Scientist: A phenylalanine sits where a helix gives way to a loop on our target, the ribonuclease VapC from the Terrabacteria group, and a 93-residue minibinder is designed to cover it.

The target sequence is MFLLDTNVISELFRPIPNPAVLAWYDQTPKRELFLSAITVAELDQGVALLPEGRRKEGLRAAVTTLVEMDFRDRVLSFDLEAAWQYGVLVEARSRQGLSVSVNDALIAAIALSRRCVVVTRNQKDFCGVAALQIFNPFEAAESGDADGSDD

The starting binder is MSIKEDLARIASAKNPFDFFKKYRDAVEEAAKLLSDPEWVAEVYTEEEAEYLRGELEKLLKVFDSPDATPESLKKLFKSMPIPFKVLFYFALQ

Folding the sequences together gives this model.
Amino acid sequence: MFLLDTNVISELFRPIPNPAVLAWYDQTPKRELFLSAITVAELDQGVALLPEGRRKEGLRAAVTTLVEMDFRDRVLSFDLEAAWQYGVLVEARSRQGLSVSVNDALIAAIALSRRCVVVTRNQKDFCGVAALQIFNPFEAAESGDADGSDD
Amino acid sequence: MSIKEDLARIASAKNPFDFFKKYRDAVEEAAKLLSDPEWVAEVYTEEEAEYLRGELEKLLKVFDSPDATPESLKKLFKSMPIPFKVLFYFALQ
């Protein structure tokens, strides 16, 4: 099971996604691809804070379609089992002098409770927890950017 | 609306090509919306609008192509980008 963080979802649904990320998504069985309810809340918050108008209306409908059609029955909740993982996660990172955003900690707690691989661009935001599996689909593109980055 | 319901059926149907051909008018309405500079300025950036015009042109060519397959249409709808979802929301009003 792969739990996609908000940045990976935003990349996949932009006009021209990173080719490595898109190739991984297309090769991965749909039944293995999940969102967290935390990511849904982050997408909804981005729309909710927009000024009233047609752009906000259209984006609200688009996010609804993404959640209800593209990820139907594949949205994982932050439940009591995830809640017990939250404290363990925060303690482990605190011992290493590492902080984590609340939303990233909630996503990681869901992944630990459901034994998901966290799919993210920012693996350092999730490191320091031995039981947590992490995958970065951007690695080839980020490596290419570093090489060609006389930018 | 019946077009919105039929687009949902396209996502789940074994032969989406028949449903989508029936509602070619929705794609043409989307192109008409993108030709309205006042509407476009309210909804999109110029970059998003140019991207969408190019993609709608490709979509219309798929409908006109004798080589179009149900699989090529299913892939088009598997991960429709956010700007496209916005466009079809308004085209189906």

Colleague: That is the target's Phe13. All the structures and effects here come from computation, not experiment. Each variant is compared with its parent, the best design so far.

Scientist: Hypothetically, would A11F, W39E and E48W make predicted binding worse or better? In the binder, Ala11 has no steady contact, Trp39 rests on target Arg54, and Glu48 forms a salt bridge with target Arg55.

Colleague: Far worse, by prediction, with no reliable pose. Tryptophan cannot keep that salt bridge, which may contribute.

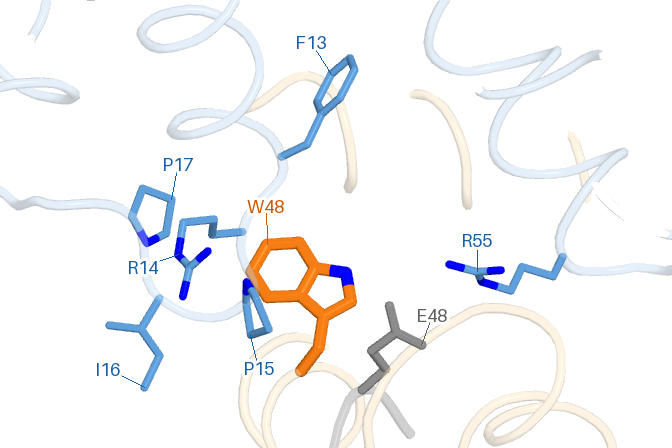
E48W near target Arg55 and Pro15, with the old side chain gray, the new one orange and target residues blue. These views use one predicted model apiece and draw its polar contacts as dashes; a bond that most other predictions lack is treated as absent in the text.

Scientist: Is the effect of P37K, S79N and P81T enhancing, neutral or detrimental? Pro37 has no steady contact, Ser79 lies against target Phe13 and Tyr25, and Pro81 grazes target Phe13, Arg14 and Pro15.

Colleague: Detrimental to predicted affinity. Lys37 makes no lasting contact, Asn79 only brushes target Asp26 and Lys30, and Thr81 skims target Leu12, Phe13 and Arg14. Losing proline may loosen this binder loop.

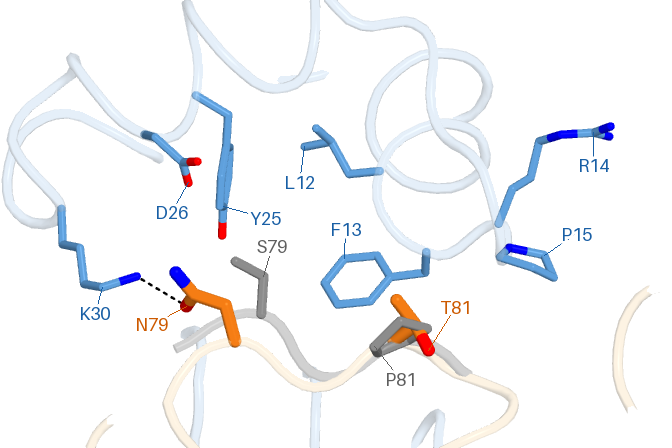
S79N and P81T near target Phe13, Tyr25 and Asp26.

Scientist: What happens with E42D, K78Y and Y89E? Glu42 holds target Arg54 by a salt bridge and a backbone hydrogen bond. Lys78 grazes target Tyr25, Asp26 and Asp70, while Tyr89 hydrogen-bonds to target Glu57 and leans on Ala61.

Colleague: Predicted binding gets much weaker, and the placement is uncertain. Aspartate may be too short for Arg54, and Glu89 would put like charges together at Glu57.

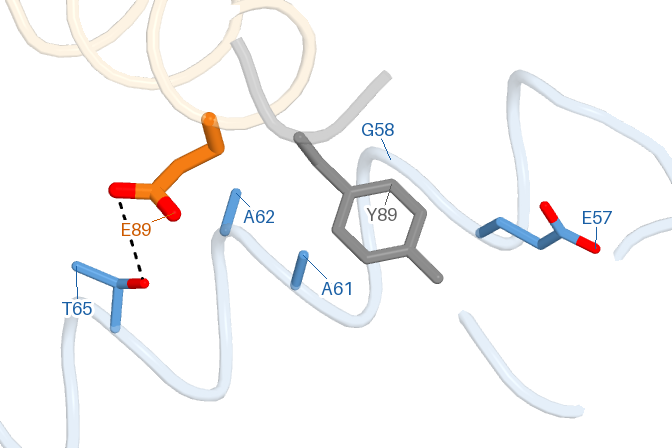
Y89E beside target Glu57 and Ala61.

Scientist: Is the I3P, L52M variant predicted to be a poorer binder than the parent? Neither Ile3 nor Leu52 steadily touches the target.

Colleague: Yes, far poorer in the model. The new residues make no steady contact either, yet binder Ile82 loses its backbone hydrogen bond to target Phe13, and binder Lys85 leaves that ring. The effect seems indirect.

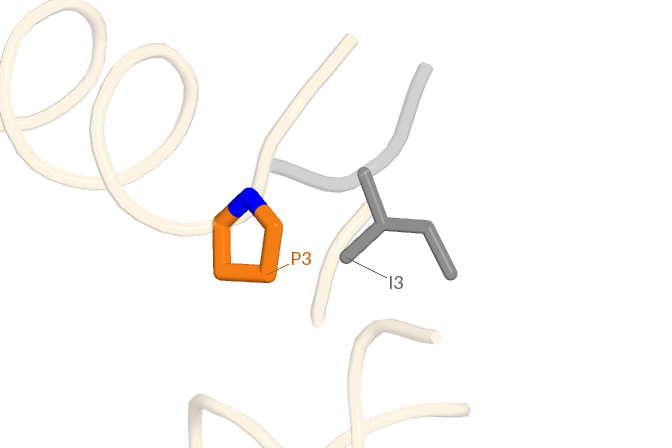
I3P, with the old binder laid onto the new pose and no target residue close enough to draw.

Scientist: Would K78V, M80P and I82M hurt or help? Lys78 touches the target lightly and Met80 grazes its Phe13. Ile82 has that backbone bond and packs against target Ala62.

Colleague: They are predicted to hurt. Val78 and Pro80 have no steady contact. Met82 reaches target Leu12, Phe13 and Leu66, but the backbone bond is gone, and hydrophobic contact apparently fails to compensate.

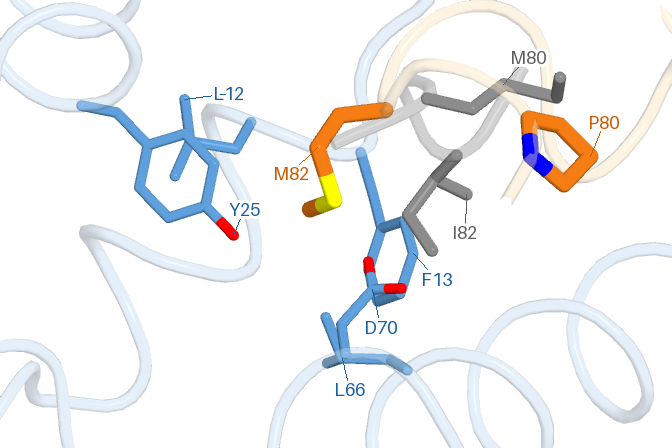
I82M and M80P near target Leu12, Phe13 and Leu66, with the old binder laid onto the new pose.

Scientist: How would you classify W39H, M80H and I82W? Trp39 covers target Arg54, while Met80 and Ile82 lie by target Phe13.

Colleague: Strongly detrimental in the prediction, leaving no trustworthy pose. Tryptophan may be too bulky where isoleucine fits against Ala62, though the histidines could matter too.

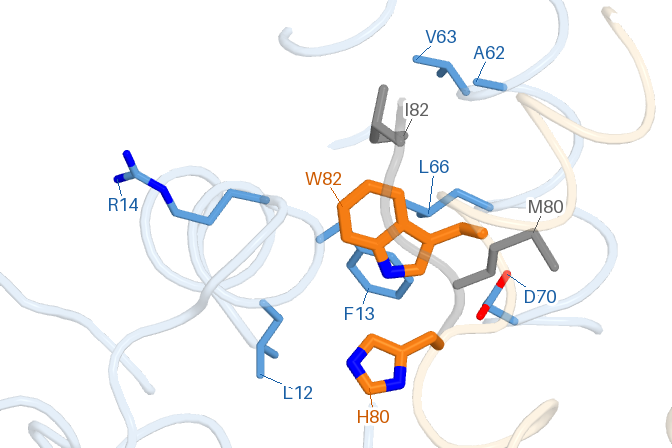
I82W and M80H near target Phe13 and Ala62, with the variant laid onto the parent's pose.

Scientist: What if we go with F17K and L52M? Phe17 and Leu52 both lack steady target contacts.

Colleague: Computed binding weakens greatly. Neither replacement gains a contact, and binder Ile82 slips off target Ala62. L52M now features in two large losses, so it may disturb the binder's own packing, but it is never tested alone.

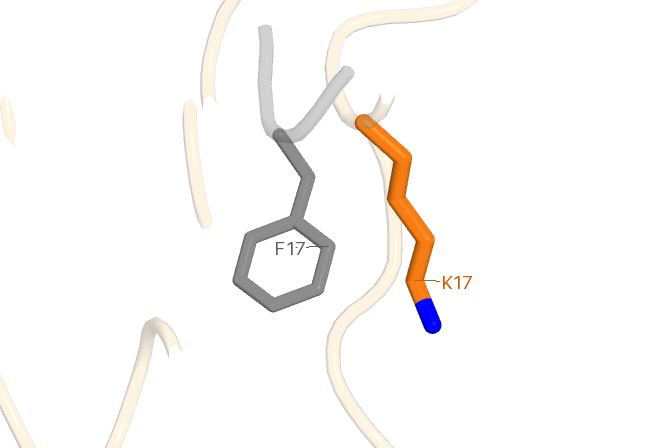
F17K, with no target residue close enough to draw.

Scientist: Is the E48Q, K85F, Y89R variant predicted to be a poorer binder than the parent? Glu48 pairs with target Arg55 and Tyr89 with target Glu57. Lys85 runs along target Phe13, Ala62, Thr65 and Leu66 and forms a salt bridge with Asp70.

Colleague: Yes, it is predicted to be much poorer, with no dependable pose. Removing two salt bridges is a plausible cause. Lysine suits its spot because it offers both a nonpolar stem and a charged tip.

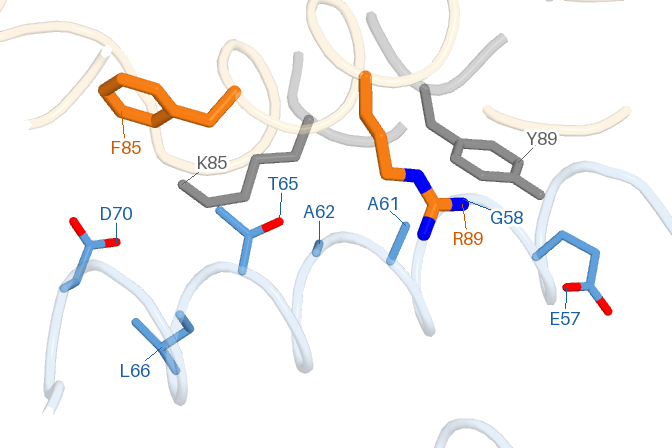
K85F and Y89R near target Glu57, Leu66 and Asp70.

Scientist: Would E42W, S79D and I82M be worse or better? Glu42 grips target Arg54, and Ser79 and Ile82 both meet target Phe13.

Colleague: Far worse, as modelled, and no convincing complex forms. Trp42 gives up the charge pairing, and Asp79 may be repelled by the target's nearby Asp26.

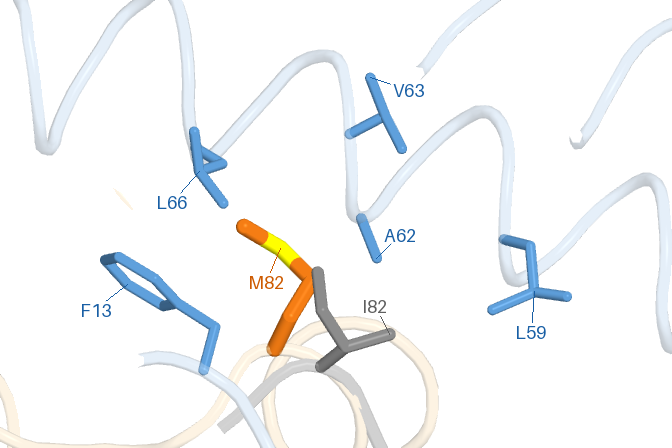
I82M near target Phe13, Ala62 and Leu66, with the variant laid onto the parent's pose.

Scientist: Enhancing, neutral or detrimental for K85R, V86A and F90I? Lys85 bridges to target Asp70, Val86 sits on target Gly58 and Leu59, and Phe90 covers target Arg54, Glu57 and Gly58.

Colleague: Very detrimental to predicted affinity, with the pose unresolved. Glycine has no side chain, so the binder can lie close against that helix. Smaller residues at 86 and 90 probably leave a gap.

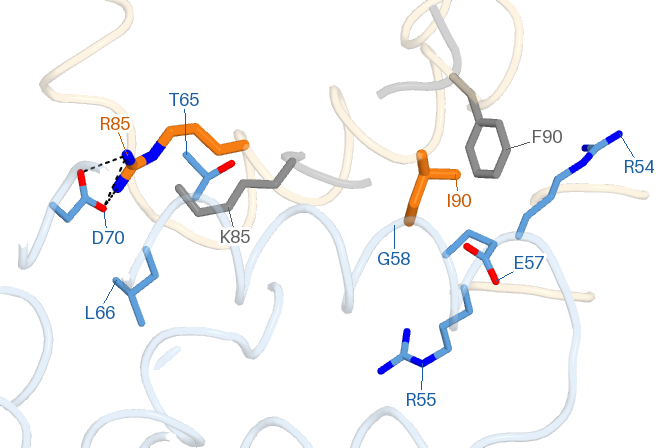
K85R and F90I near target Arg54, Gly58 and Asp70.

Scientist: What comes of E48N, V86A and Y89M? The old residues meet the target at Arg55, at Gly58 and Leu59, and at Glu57 and Ala61, respectively.

Colleague: Expected binding falls sharply, without a credible pose. A charge, some hydrophobic bulk and a hydrogen-bonding hydroxyl all go at once, so the blame cannot be divided.

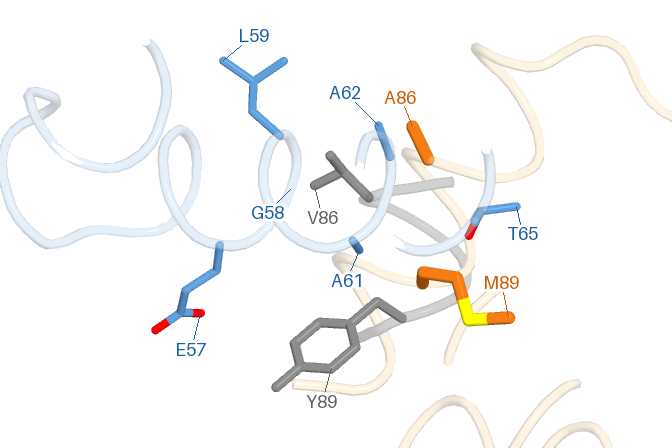
Y89M and V86A near target Glu57, Gly58 and Leu59.

Scientist: Is the S79L, M80I, P81T variant expected to be poorer than the parent? Ser79 contacts target Phe13 and Tyr25, and Met80 and Pro81 skim that same phenylalanine.

Colleague: Yes, poorer by prediction. Thr81 settles against Phe13, but Leu79 and Ile80 make no steady contact, and binder Lys85 loses the ring. The loop's shape may matter more than how hydrophobic it is.

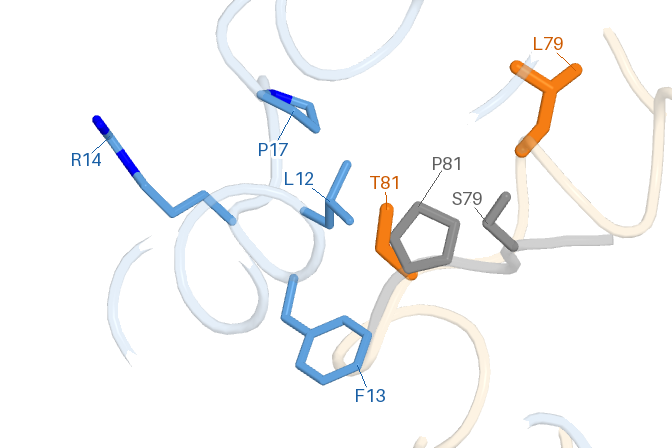
S79L and P81T near target Leu12, Phe13 and Arg14, with the old binder laid onto the new pose.

Scientist: Would E42W, S79N and M80K weaken or strengthen predicted binding? Glu42 pairs with target Arg54, while Ser79 and Met80 border target Phe13.

Colleague: They weaken it greatly in the model, and the binder finds no clear placement. That holds for every variant replacing Glu42, which suggests its charge and reach matter, though other substitutions always accompany it.

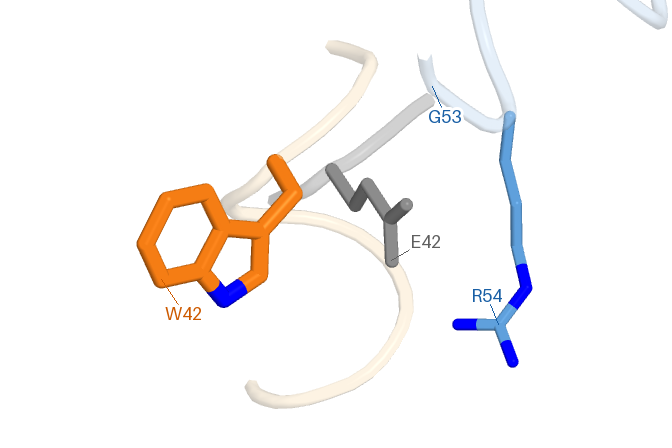
E42W by target Gly53 and Arg54, with the variant laid onto the parent's pose.

Scientist: How do I3P, W39Y and S79N classify? Ile3 has no steady contact, Trp39 lies on target Arg54, and Ser79 meets target Phe13 and Tyr25.

Colleague: Enhancing for predicted affinity, and this becomes the parent. Pro3 stays off the target, and Tyr39 keeps a ring on Arg54. Asn79 rests on Tyr25 and hydrogen-bonds to target Asp26, while binder Pro81 now packs against target Arg14. Those contacts may help, but no substitution is isolated. I3P and S79N also appear in losing variants, so their company evidently matters.

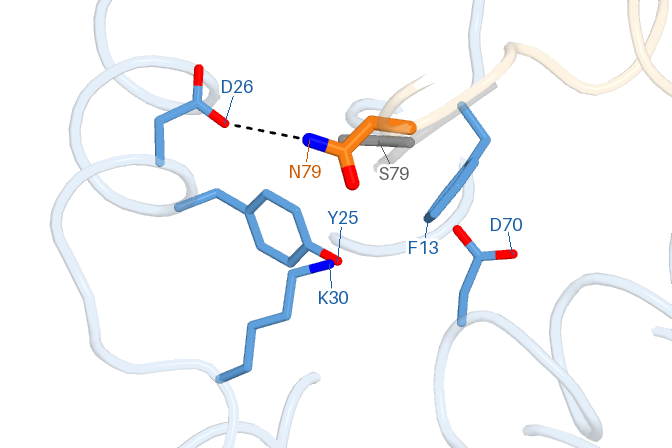
S79N near target Phe13, Tyr25 and Asp26.

Scientist: What happens if we add D18E and Y23F? Neither Asp18 nor Tyr23 has a steady target contact.

Colleague: Predicted binding improves, and both carry forward into the new parent. Neither engages the target. Binder Tyr51 regains a hydrogen bond to target Pro15's backbone. Asn79 picks up Phe13 but drops its bond to Asp26, and Tyr39 eases off Arg54. The binder may seat differently, though the contacts don't really explain the gain.

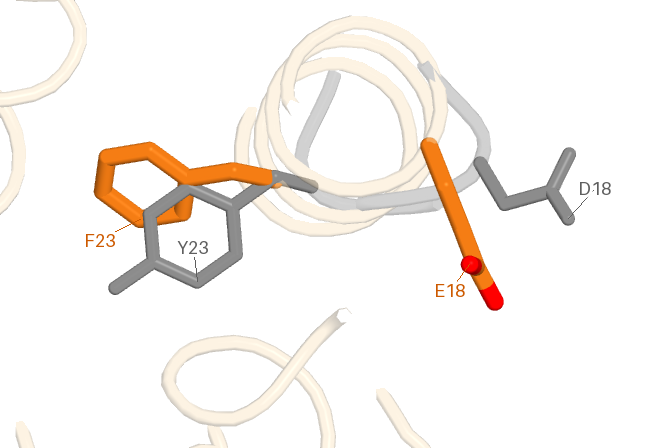
D18E and Y23F, with no target residue close enough to draw.

Scientist: Is the A11Y, Y39F, E71K variant predicted to be a poorer binder than that parent? Ala11 and Glu71 lack steady contacts, and Tyr39 just brushes target Arg54.

Colleague: Yes, it is modelled as poorer. Lys71 makes no contact, but Tyr11 reaches target Met69 and Phe39 lies on Arg54. Binder Pro3 meets target Ala61, and binder Lys4 forms a salt bridge with target Glu68. However, binder Ala8 leaves Met69, and Asn79 leaves Phe13 and Tyr25. The new contacts seem not to repay those losses.

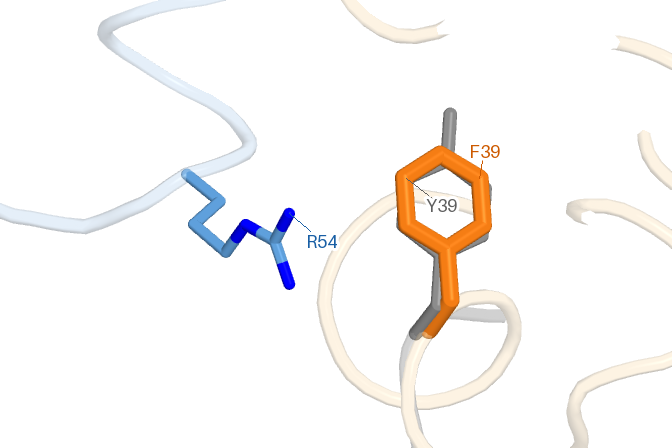
Y39F beside target Arg54.

Scientist: Hypothetically, are E71K and L87I for worse or better? Glu71 and Leu87 make no steady target contact.

Colleague: Far worse, by prediction, with no reliable pose, and the contacts don't say why. A charge reversal or a beta-branched residue in a helix might unsettle the binder itself.

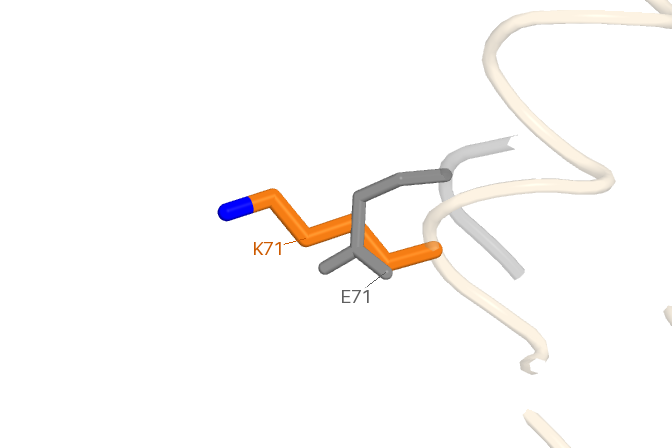
E71K, with the variant laid onto the parent's pose and no target residue close enough to draw.

Scientist: And how would you classify Y39F with Y89W? Tyr39 grazes target Arg54. Tyr89 covers target Glu57, Gly58 and Ala61 and hydrogen-bonds to the glutamate.

Colleague: Strongly detrimental to computed affinity. Phe39 still grazes Arg54, and Trp89 covers the same patch without the hydrogen bond. Binder Asn79 loses target Phe13, and binder Lys85 loses target Thr65 and Leu66. The larger ring may shift the binder's helix, though Y39F could share the blame.

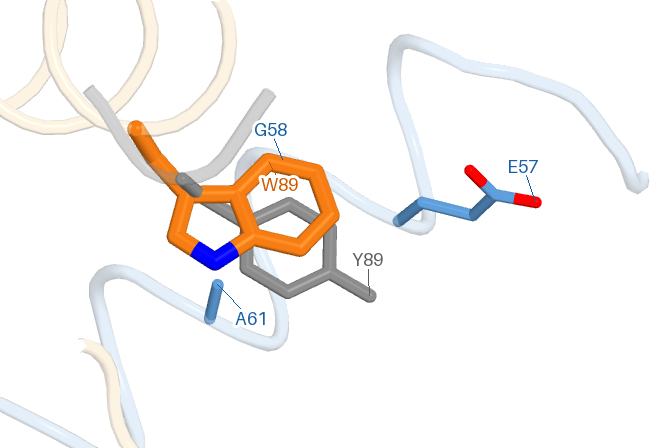
Y89W against target Glu57, Gly58 and Ala61.

Scientist: Which design comes out best overall?

Colleague: The one carrying I3P, D18E, Y23F, W39Y and S79N. It is predicted to bind better than the start, with a confidently modelled interface.

Its sequence is MSPKEDLARIASAKNPFEFFKKFRDAVEEAAKLLSDPEYVAEVYTEEEAEYLRGELEKLLKVFDSPDATPESLKKLFKNMPIPFKVLFYFALQ

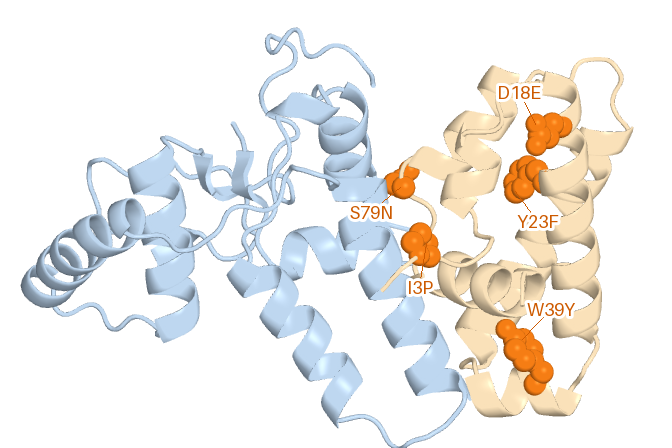
The final complex, with the target pale blue, the binder pale orange and side chains that differ from the start as orange spheres.

Scientist: So what does this target want from a binder?

Colleague: The predictions favor a close fit around target Phe13 and the loop after it. On the binder, that means a small polar residue such as Asn79, prolines at 81 and 83, Ile82 with its backbone hydrogen bond, and Tyr51 against target Pro15 and Ile16.

They favor matched charges, with binder Glu42 and Glu48 facing target Arg54 and Arg55, and binder Lys85 reaching target Asp70. Over target Gly58 they favor the hydrophobic bulk of binder Val86 and Phe90, with Tyr89 offering its hydroxyl to target Glu57.

They argue against removing those charges, enlarging binder positions 82 or 89, or shrinking 86 and 90. Even mild substitutions away from the interface, such as L52M, deserve caution. Since every variant combines substitutions, these preferences remain inferences.